# Fitting a minibinder to a plasmid killer protein

A lone arginine stands out on one face of the bacterial plasmid maintenance system killer protein, a positive charge among acidic, polar and greasy neighbours. This protein was the target for an 88-residue helical minibinder. Nothing here was made or measured in a laboratory: structures and binding outcomes alike were computed.

Target sequence: MNIYTEDEALIELLEEGCTNDKRYKKLPKDVIKGYIKAYNHLRAATRIEDLFRVGSLHYERLKGNLKDLESVRCTGRWRLIFKSSAIDGSLIITEIELIEISNHYGD

Starting binder: SEEERKRAIYAAILPHLMEEAYQNGRIDMEQFLRENEALFLALGFSREDLERMARDFREKYGGKGSLARAERFLHQAFRALLERLRRQ

Here is the predicted structure of the unmutated complex.
Amino acid sequence: MNIYTEDEALIELLEEGCTNDKRYKKLPKDVIKGYIKAYNHLRAATRIEDLFRVGSLHYERLKGNLKDLESVRCTGRWRLIFKSSAIDGSLIITEIELIEISNHYGD
Amino acid sequence: SEEERKRAIYAAILPHLMEEAYQNGRIDMEQFLRENEALFLALGFSREDLERMARDFREKYGGKGSLARAERFLHQAFRALLERLRRQ
Repeated sequence: MNIYTEDEALIELLEEGCTNDKRYKKLPKDVIKGYIKAYNHLRAATRIEDLFRVGSLHYERLKGNLKDLESVRCTGRWRLIFKSSAIDGSLIITEIELIEISNHYGD
Repeated sequence: SEEERKRAIYAAILPHLMEEAYQNGRIDMEQFLRENEALFLALGFSREDLERMARDFREKYGGKGSLARAERFLHQAFRALLERLRRQ
């Protein structure tokens, strides 16, 4: 399954463990580690139900005007927000677009 | 549909090929495109597309890149291809 993002800061976090982007520059190290771990779980998924099976992820579909966004937990209140696409009827995930790391959707 | 089939092939095959190609966290994009030319042609890329992609990646990243950057680059190229095919 393909994962991509248009956000260079999210790539820098995966590659370097840090970024100078103002949104994430001060993220705690455990949040960054949680993001990388969540990313790896998303890469391993092949079907929508695989996202539910990893209980530590706390996979959720977001509602309202959030454009069918989805989330998994990085750590604490921090979540990785993304969109998934799946083959209709089969629920096989073909791609995931990473959107942001946010603490606005957390517990 | 033909687009859904291409998306399924890309999603099923590309990640495995990239995992095999990257060593020490790097992918040589020109070599990757050359070694997997048949797949990219079957998806609808032309040889000219692949030459341009290799050149573009070299200019942007020096010819080798991390897995995440290679994934982003190839996804952008694939998305652009699908849009071009829709217009035909």

Each step applied one or more replacements to the baseline, meaning the best design so far. Residues belong to the binder unless identified as the target's.

## Step 1: p.Arg79Asp

Reversing a charge in helix 4 with p.Arg79Asp left computed binding about level. Neither version could be placed reliably on the target, so there were no contacts to compare. The starting design remained the baseline.

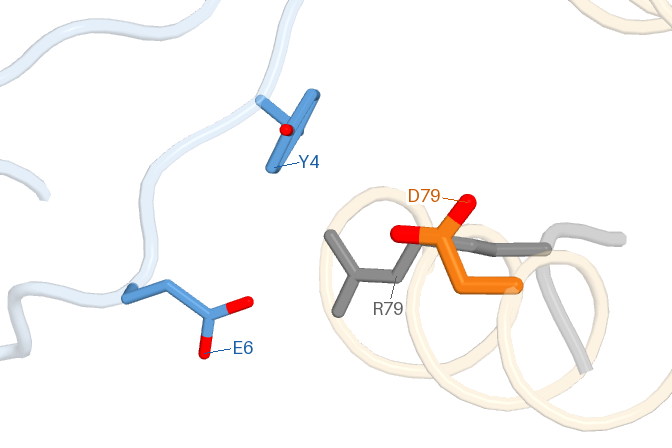
The p.Arg79Asp site, with the old side chain in gray, the new one in orange, and target Tyr4 and Glu6 in blue. These views use one predicted model apiece and draw its polar contacts as dashes; the text counts only contacts that most of the models share.

## Step 2: p.Arg72Leu

With p.Arg72Leu, also in helix 4, computed binding went up. The binder now took a defined position, with Leu72 resting against target Glu6. Leucine is shorter and less flexible than arginine, and it may have fitted better along the carbon stem of that glutamate. This became the baseline.

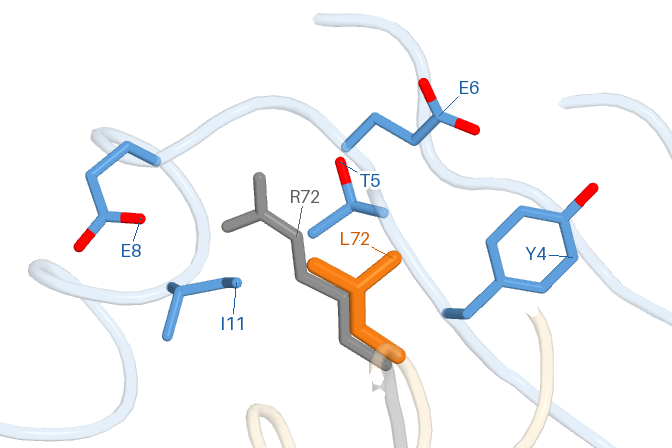
The p.Arg72Leu replacement beside target Tyr4, Thr5, Glu6, Glu8 and Ile11.

## Step 3: p.Arg69Met

The helix 4 replacement p.Arg69Met came out far behind in the prediction. Arg69 had formed salt bridges with target Glu8 and Glu15 while lying against target Ile11 and Glu15. With methionine, no dependable binding arrangement emerged. Methionine offers a long nonpolar chain but no charge, so the bridges were probably what mattered.

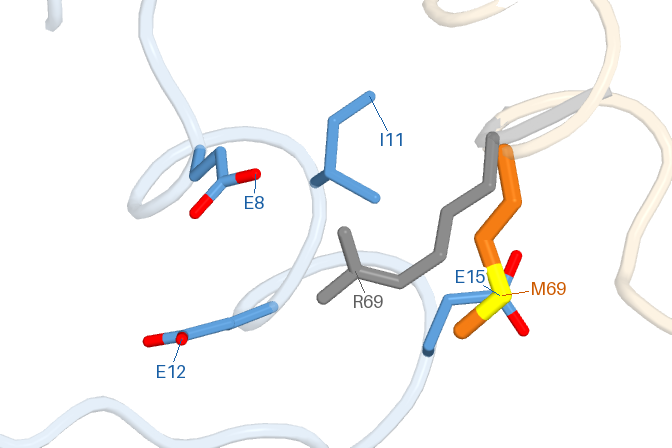
Target Glu8, Ile11, Glu12 and Glu15 around p.Arg69Met.

## Step 4: p.His75Lys

Computed binding fell sharply with p.His75Lys, further along helix 4. His75 had hydrogen-bonded to target Asn2 and leaned on target Tyr4, whereas the lysine variant's placement was uncertain. A flexible amine was plausibly a poor substitute for a compact ring that could both pack and hydrogen-bond.

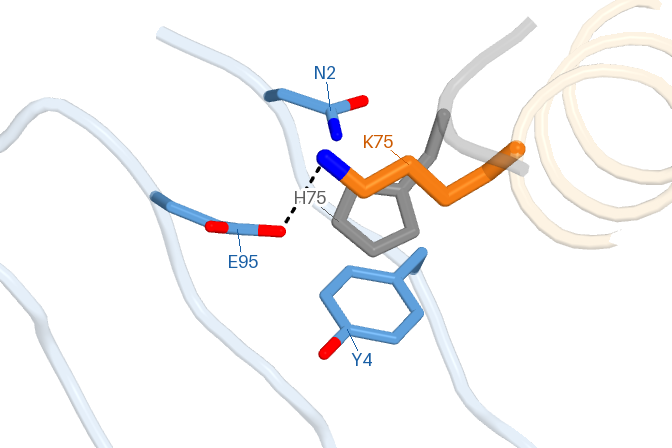
The p.His75Lys replacement with target Asn2, Tyr4 and Glu95.

## Step 5: p.Ala11Ser, p.His75Arg and p.Arg79Ser

Combining p.Ala11Ser in helix 1 with p.His75Arg and p.Arg79Ser in helix 4 proved far inferior by the score. Ala11 had touched target Thr94 and shared a backbone hydrogen bond with target Met1, and Arg79 had paired with target Glu6. The variant could not be positioned with confidence. Losing the His75 ring may have hurt again, but the three effects were inseparable.

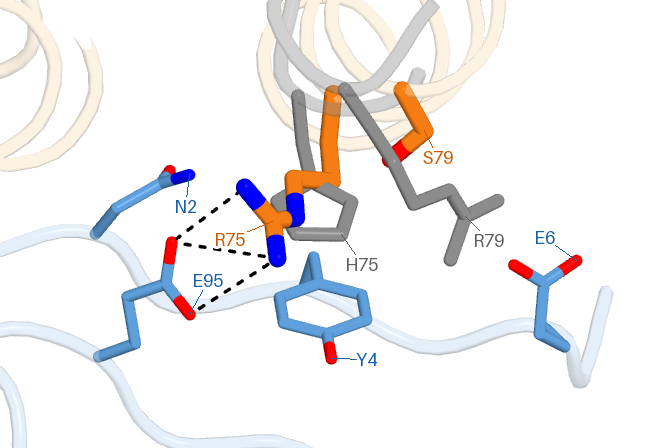
The p.His75Arg and p.Arg79Ser replacements near target Asn2, Tyr4, Glu6 and Glu95.

## Step 6: p.Met18Gln

In helix 1, p.Met18Gln sent computed binding steeply down. Met18 had no persistent target contact, so the contacts did not explain why the variant lacked a reliable pose. A polar amide might have disturbed the binder's own packing.

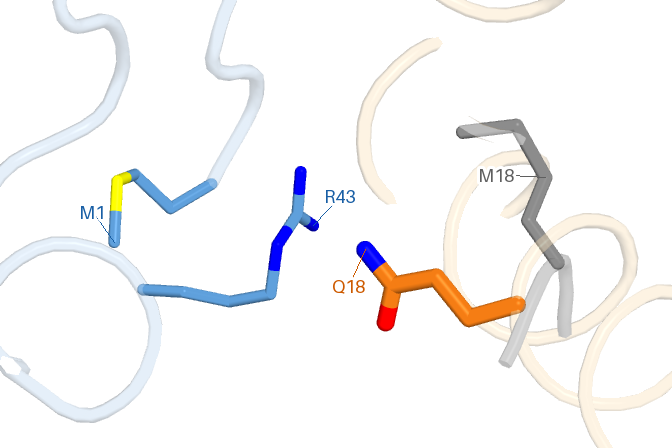
The p.Met18Gln site with target Met1 and Arg43.

## Step 7: p.Glu71Asn

The prediction put p.Glu71Asn, in helix 4, far behind the baseline. Glu71 had formed a salt bridge with target Arg43, the site's lone arginine, and the variant had no trustworthy placement. Asparagine is both neutral and one carbon shorter, so either charge or reach could have been responsible.

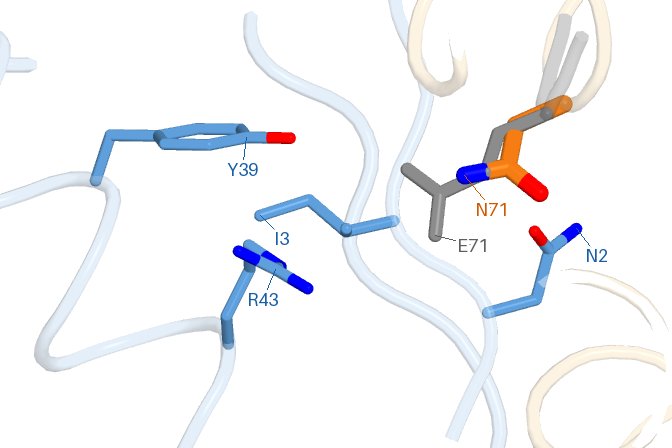
Target Asn2, Ile3, Tyr39 and Arg43 around p.Glu71Asn.

## Step 8: p.Glu19Ser, p.Leu72Lys and p.His75Lys

Computed binding went down when p.Glu19Ser, p.Leu72Lys and p.His75Lys came together. In helix 1, Ser19 lost the packing and salt bridge that Glu19 had made with target Arg43. Lys72 kept contact with target Glu6, hydrogen-bonded to its backbone, touched target Ile11 and paired with target Glu8. Lys75 stayed against target Tyr4 and traded the bond to target Asn2 for a bridge to target Glu95.

The new charge pairs perhaps failed to offset the losses along helix 1, where Tyr10 and Ala11 also gave up contacts.

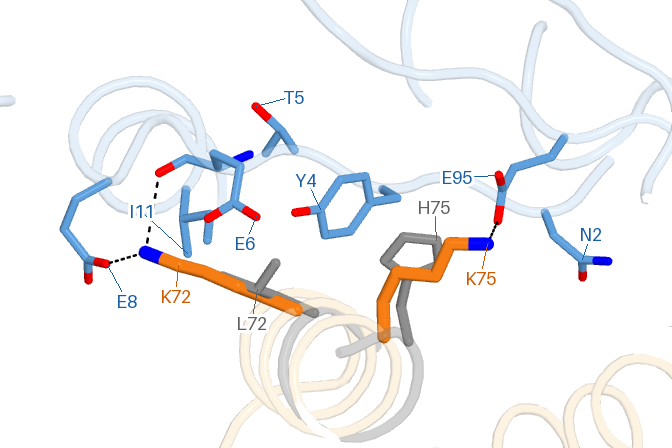
The p.Leu72Lys and p.His75Lys replacements with target Tyr4, Glu6, Glu8, Ile11 and Glu95.

## Step 9: p.Glu19Thr, p.Glu71Trp and p.His75Trp

The trio p.Glu19Thr, p.Glu71Trp and p.His75Trp was greatly inferior by the score. It removed both acidic partners of target Arg43 and put two bulky rings on helix 4, and no clear pose resulted. Lost charge pairing and crowding were both possible causes.

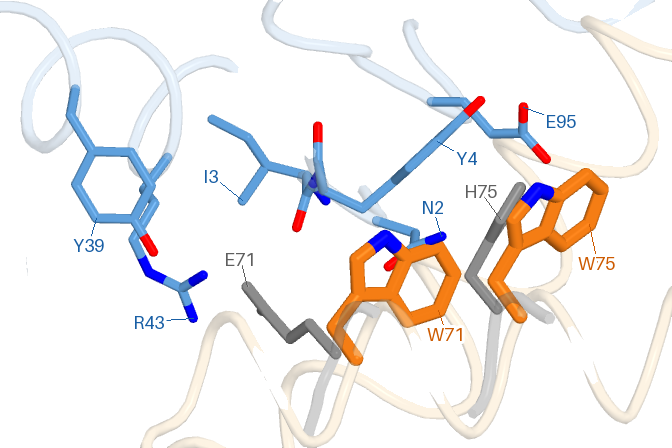
The p.Glu71Trp and p.His75Trp replacements overlaid on the baseline pose, near target Ile3, Tyr4, Tyr39 and Arg43.

## Step 10: p.Ala68Ile

Near the start of helix 4, p.Ala68Ile came out ahead in the prediction. Alanine had only grazed target Ile11, Leu14 and Tyr39, while isoleucine settled against target Ile3, Ile11 and Leu14. The larger side chain probably covered this hydrophobic patch more fully. In helix 1, Tyr10 and Leu14 gained contacts as Ala11 and Pro15 lost some. The replacement was carried forward.

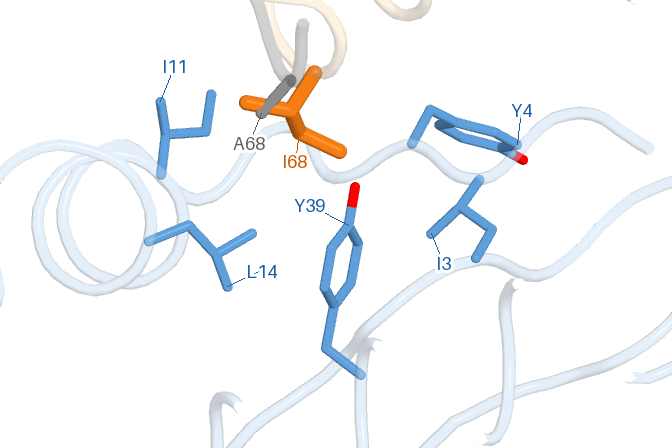
The p.Ala68Ile replacement among target Ile3, Tyr4, Ile11, Leu14 and Tyr39.

## Step 11: p.Tyr22Lys, p.Glu30Gly and p.Arg58Ala

Together, p.Tyr22Lys in a loop, p.Glu30Gly in helix 2 and p.Arg58Ala in helix 3 lowered computed binding. None of these positions held a lasting target contact before or after, although Tyr10 and Leu14 lost their recent gains. Any cause was presumably indirect, such as glycine loosening a helix.

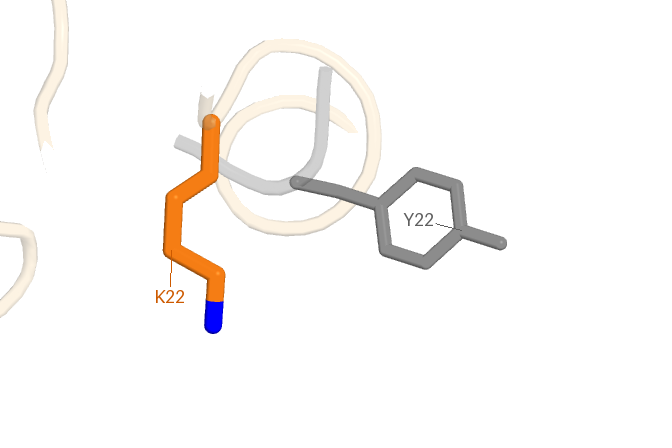
The p.Tyr22Lys site, with no target residue near enough to draw.

## Step 12: p.Ile68Pro, p.Glu71Gln and p.Arg79Glu

Computed binding rose sharply with p.Ile68Pro, p.Glu71Gln and p.Arg79Glu. Pro68 still covered target Ile11 and Leu14, from the first turn of helix 4, where proline is often tolerated. Glu71 had bonded to the backbone of target Ile3 and bridged to target Arg43. Gln71 instead nestled against target Ile3 and hydrogen-bonded to target Tyr39.

Position 79 lost its bridge to target Glu6 and brought a negative charge near target Glu95, which would ordinarily be unfavourable. Elsewhere, Glu4 reached target Ile87 and Ala11 regained target Thr94. This step alone could not apportion credit, and all three replacements entered the baseline.

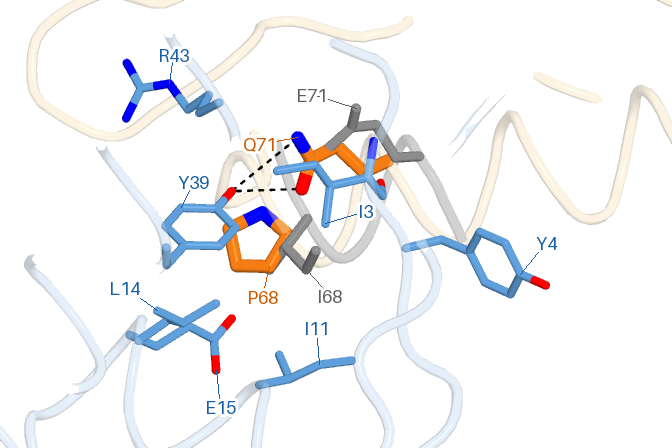
The p.Ile68Pro and p.Glu71Gln replacements with target Ile3, Ile11, Leu14, Tyr39 and Arg43.

## Step 13: p.Pro68Ile

The reversal p.Pro68Ile roughly tied in the prediction. Isoleucine added target Ile3 and Tyr4 to proline's contacts, but Gln71 lost its bond to target Tyr39. Either nonpolar residue seemed to suit the patch, suggesting that proline had not driven the previous gain. The baseline kept Pro68.

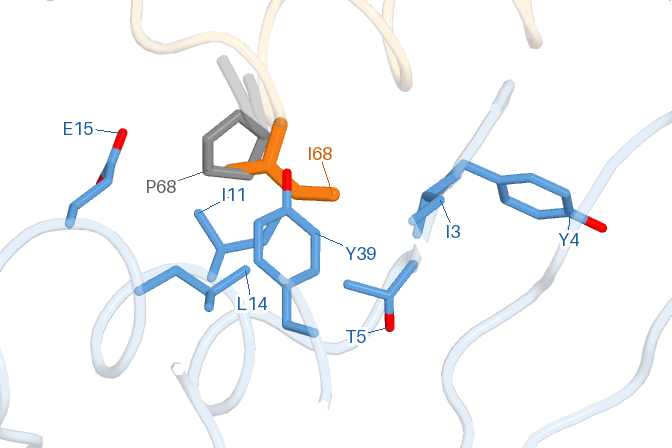
Target Ile3, Tyr4, Ile11, Leu14 and Tyr39 around p.Pro68Ile.

## Step 14: p.Lys6Arg, p.His16Ile and p.Gln71Glu

A variant carrying p.Lys6Arg, p.His16Ile and p.Gln71Glu was far inferior by the score. Positions 6 and 16, in helix 1, made no stable target contact in either form. Glu71 stayed against target Ile3 and recovered the bond to its backbone and the bridge to target Arg43, but lost target Tyr39. The drop could not be pinned on one replacement.

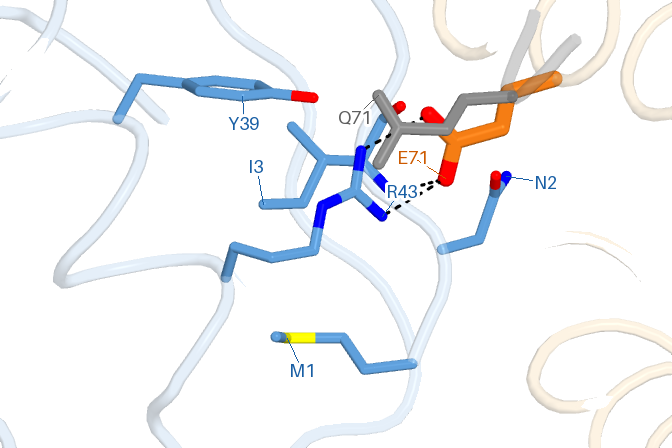
The p.Gln71Glu replacement beside target Met1, Asn2, Ile3, Tyr39 and Arg43.

## Step 15: p.Arg7Ile, p.Ser66Thr and p.His75Met

With p.Arg7Ile, p.Ser66Thr and p.His75Met, computed binding plunged. Arg7 in helix 1 had merely brushed target Ile87 and Thr94. Ser66, in the loop before helix 4, had hydrogen-bonded to target Glu15, and His75 had lain on target Tyr4 while bonding to target Glu95. The variant's position was unresolved. Threonine's extra methyl or the missing histidine ring might have been to blame.

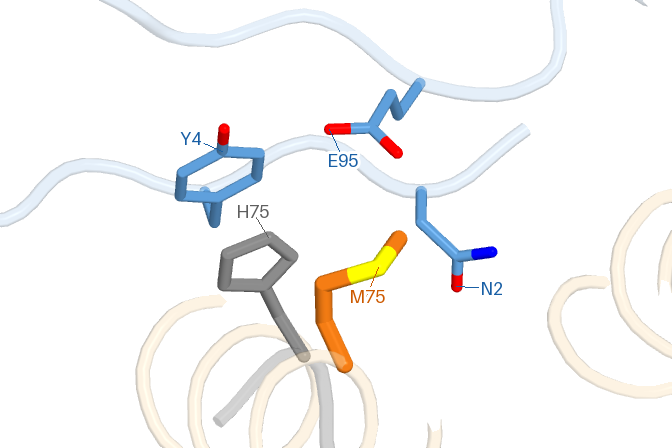
The p.His75Met site with target Asn2, Tyr4 and Glu95.

## Step 16: p.Gln71Glu

On its own, p.Gln71Glu came out behind in the prediction. Glu71 packed and hydrogen-bonded with target Asn2 and Ile3 and bridged to target Arg43, yet again lacked the bond to target Tyr39. Helix 1 contacts also shifted, with Glu3 and Lys6 engaging and Ala11 letting go.

Because the two side chains are nearly the same size, this pointed to a preference for the neutral amide. Stripping water from a charged group beside target Ile3 may have cost more than the salt bridge repaid.

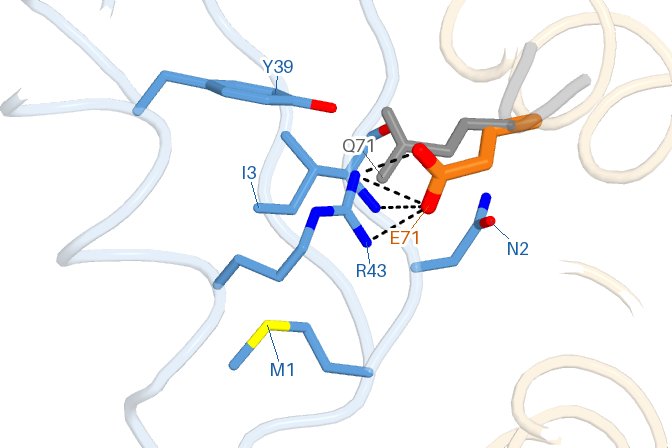
Target Met1, Asn2, Ile3, Tyr39 and Arg43 around p.Gln71Glu.

## Step 17: p.Gln71Val

Computed binding dropped a long way with p.Gln71Val. Glutamine had spanned target Ile3 and Tyr39, whereas valine gave no convincing pose. Short, branched and lacking a polar tip, it probably could not serve both partners. The earlier asparagine result likewise suggested that reach mattered.

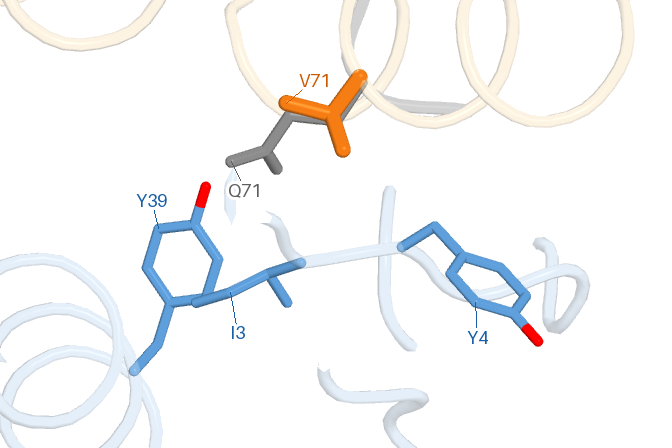
The p.Gln71Val replacement overlaid on the baseline pose, with target Ile3, Tyr4 and Tyr39.

## Step 18: p.Ala21Glu, p.Gly65Thr and p.Gln71Glu

The set p.Ala21Glu, p.Gly65Thr and p.Gln71Glu was inferior by the score. Position 21 in helix 1 and loop position 65 had no sustained target contact before or after. Glu71 repeated the contacts of step 16, again without target Tyr39, so that replacement could plausibly account for the decline.

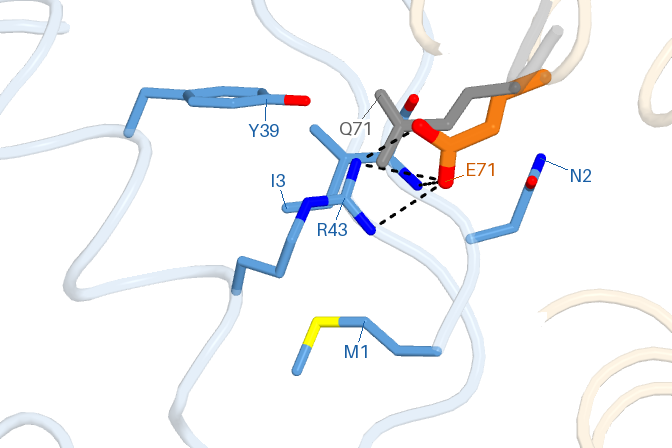
The p.Gln71Glu site with target Asn2, Ile3, Tyr39 and Arg43.

## The resulting design

The best design overall came from step 12. It differed from the start by p.Ala68Pro, p.Glu71Gln, p.Arg72Leu and p.Arg79Glu, finished far ahead of it in the prediction, and had a confidently modelled interface.

Final binder: SEEERKRAIYAAILPHLMEEAYQNGRIDMEQFLRENEALFLALGFSREDLERMARDFREKYGGKGSLPRAQLFLHQAFEALLERLRRQ

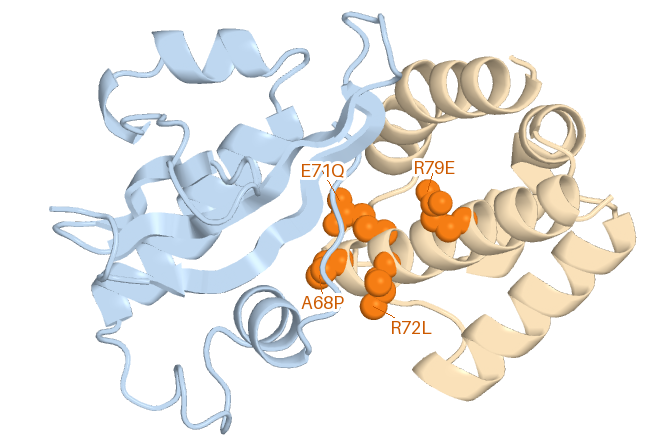
The whole complex, with the target in pale blue, the binder in pale orange and side chains that differ from the start as orange spheres.

## What this target wants from a binder

The predictions favoured an interface carried mainly by helix 4. They preferred proline or isoleucine at position 68 over target Ile11 and Leu14, arginine at 69 between target Glu8 and Glu15, and leucine at 72 against target Glu6. Position 71 did best with glutamine, neutral and long enough to reach target Ile3 and Tyr39, and position 75 with histidine beside target Tyr4 and Glu95.

Ser66 met target Glu15, Glu19 paired with target Arg43, and other helix 1 residues lay along target Met1, Asn2, Ile87 and Thr94, though none of these contacts was probed alone. Position 79 showed no clear preference.

The predictions argued against removing the charge at 69, replacing the histidine at 75, or putting a short or acidic side chain at 71. They also favoured keeping Met18, despite its lack of lasting target contact. Extra salt bridges were no guarantee of progress, since several variants gained them and still lost computed binding.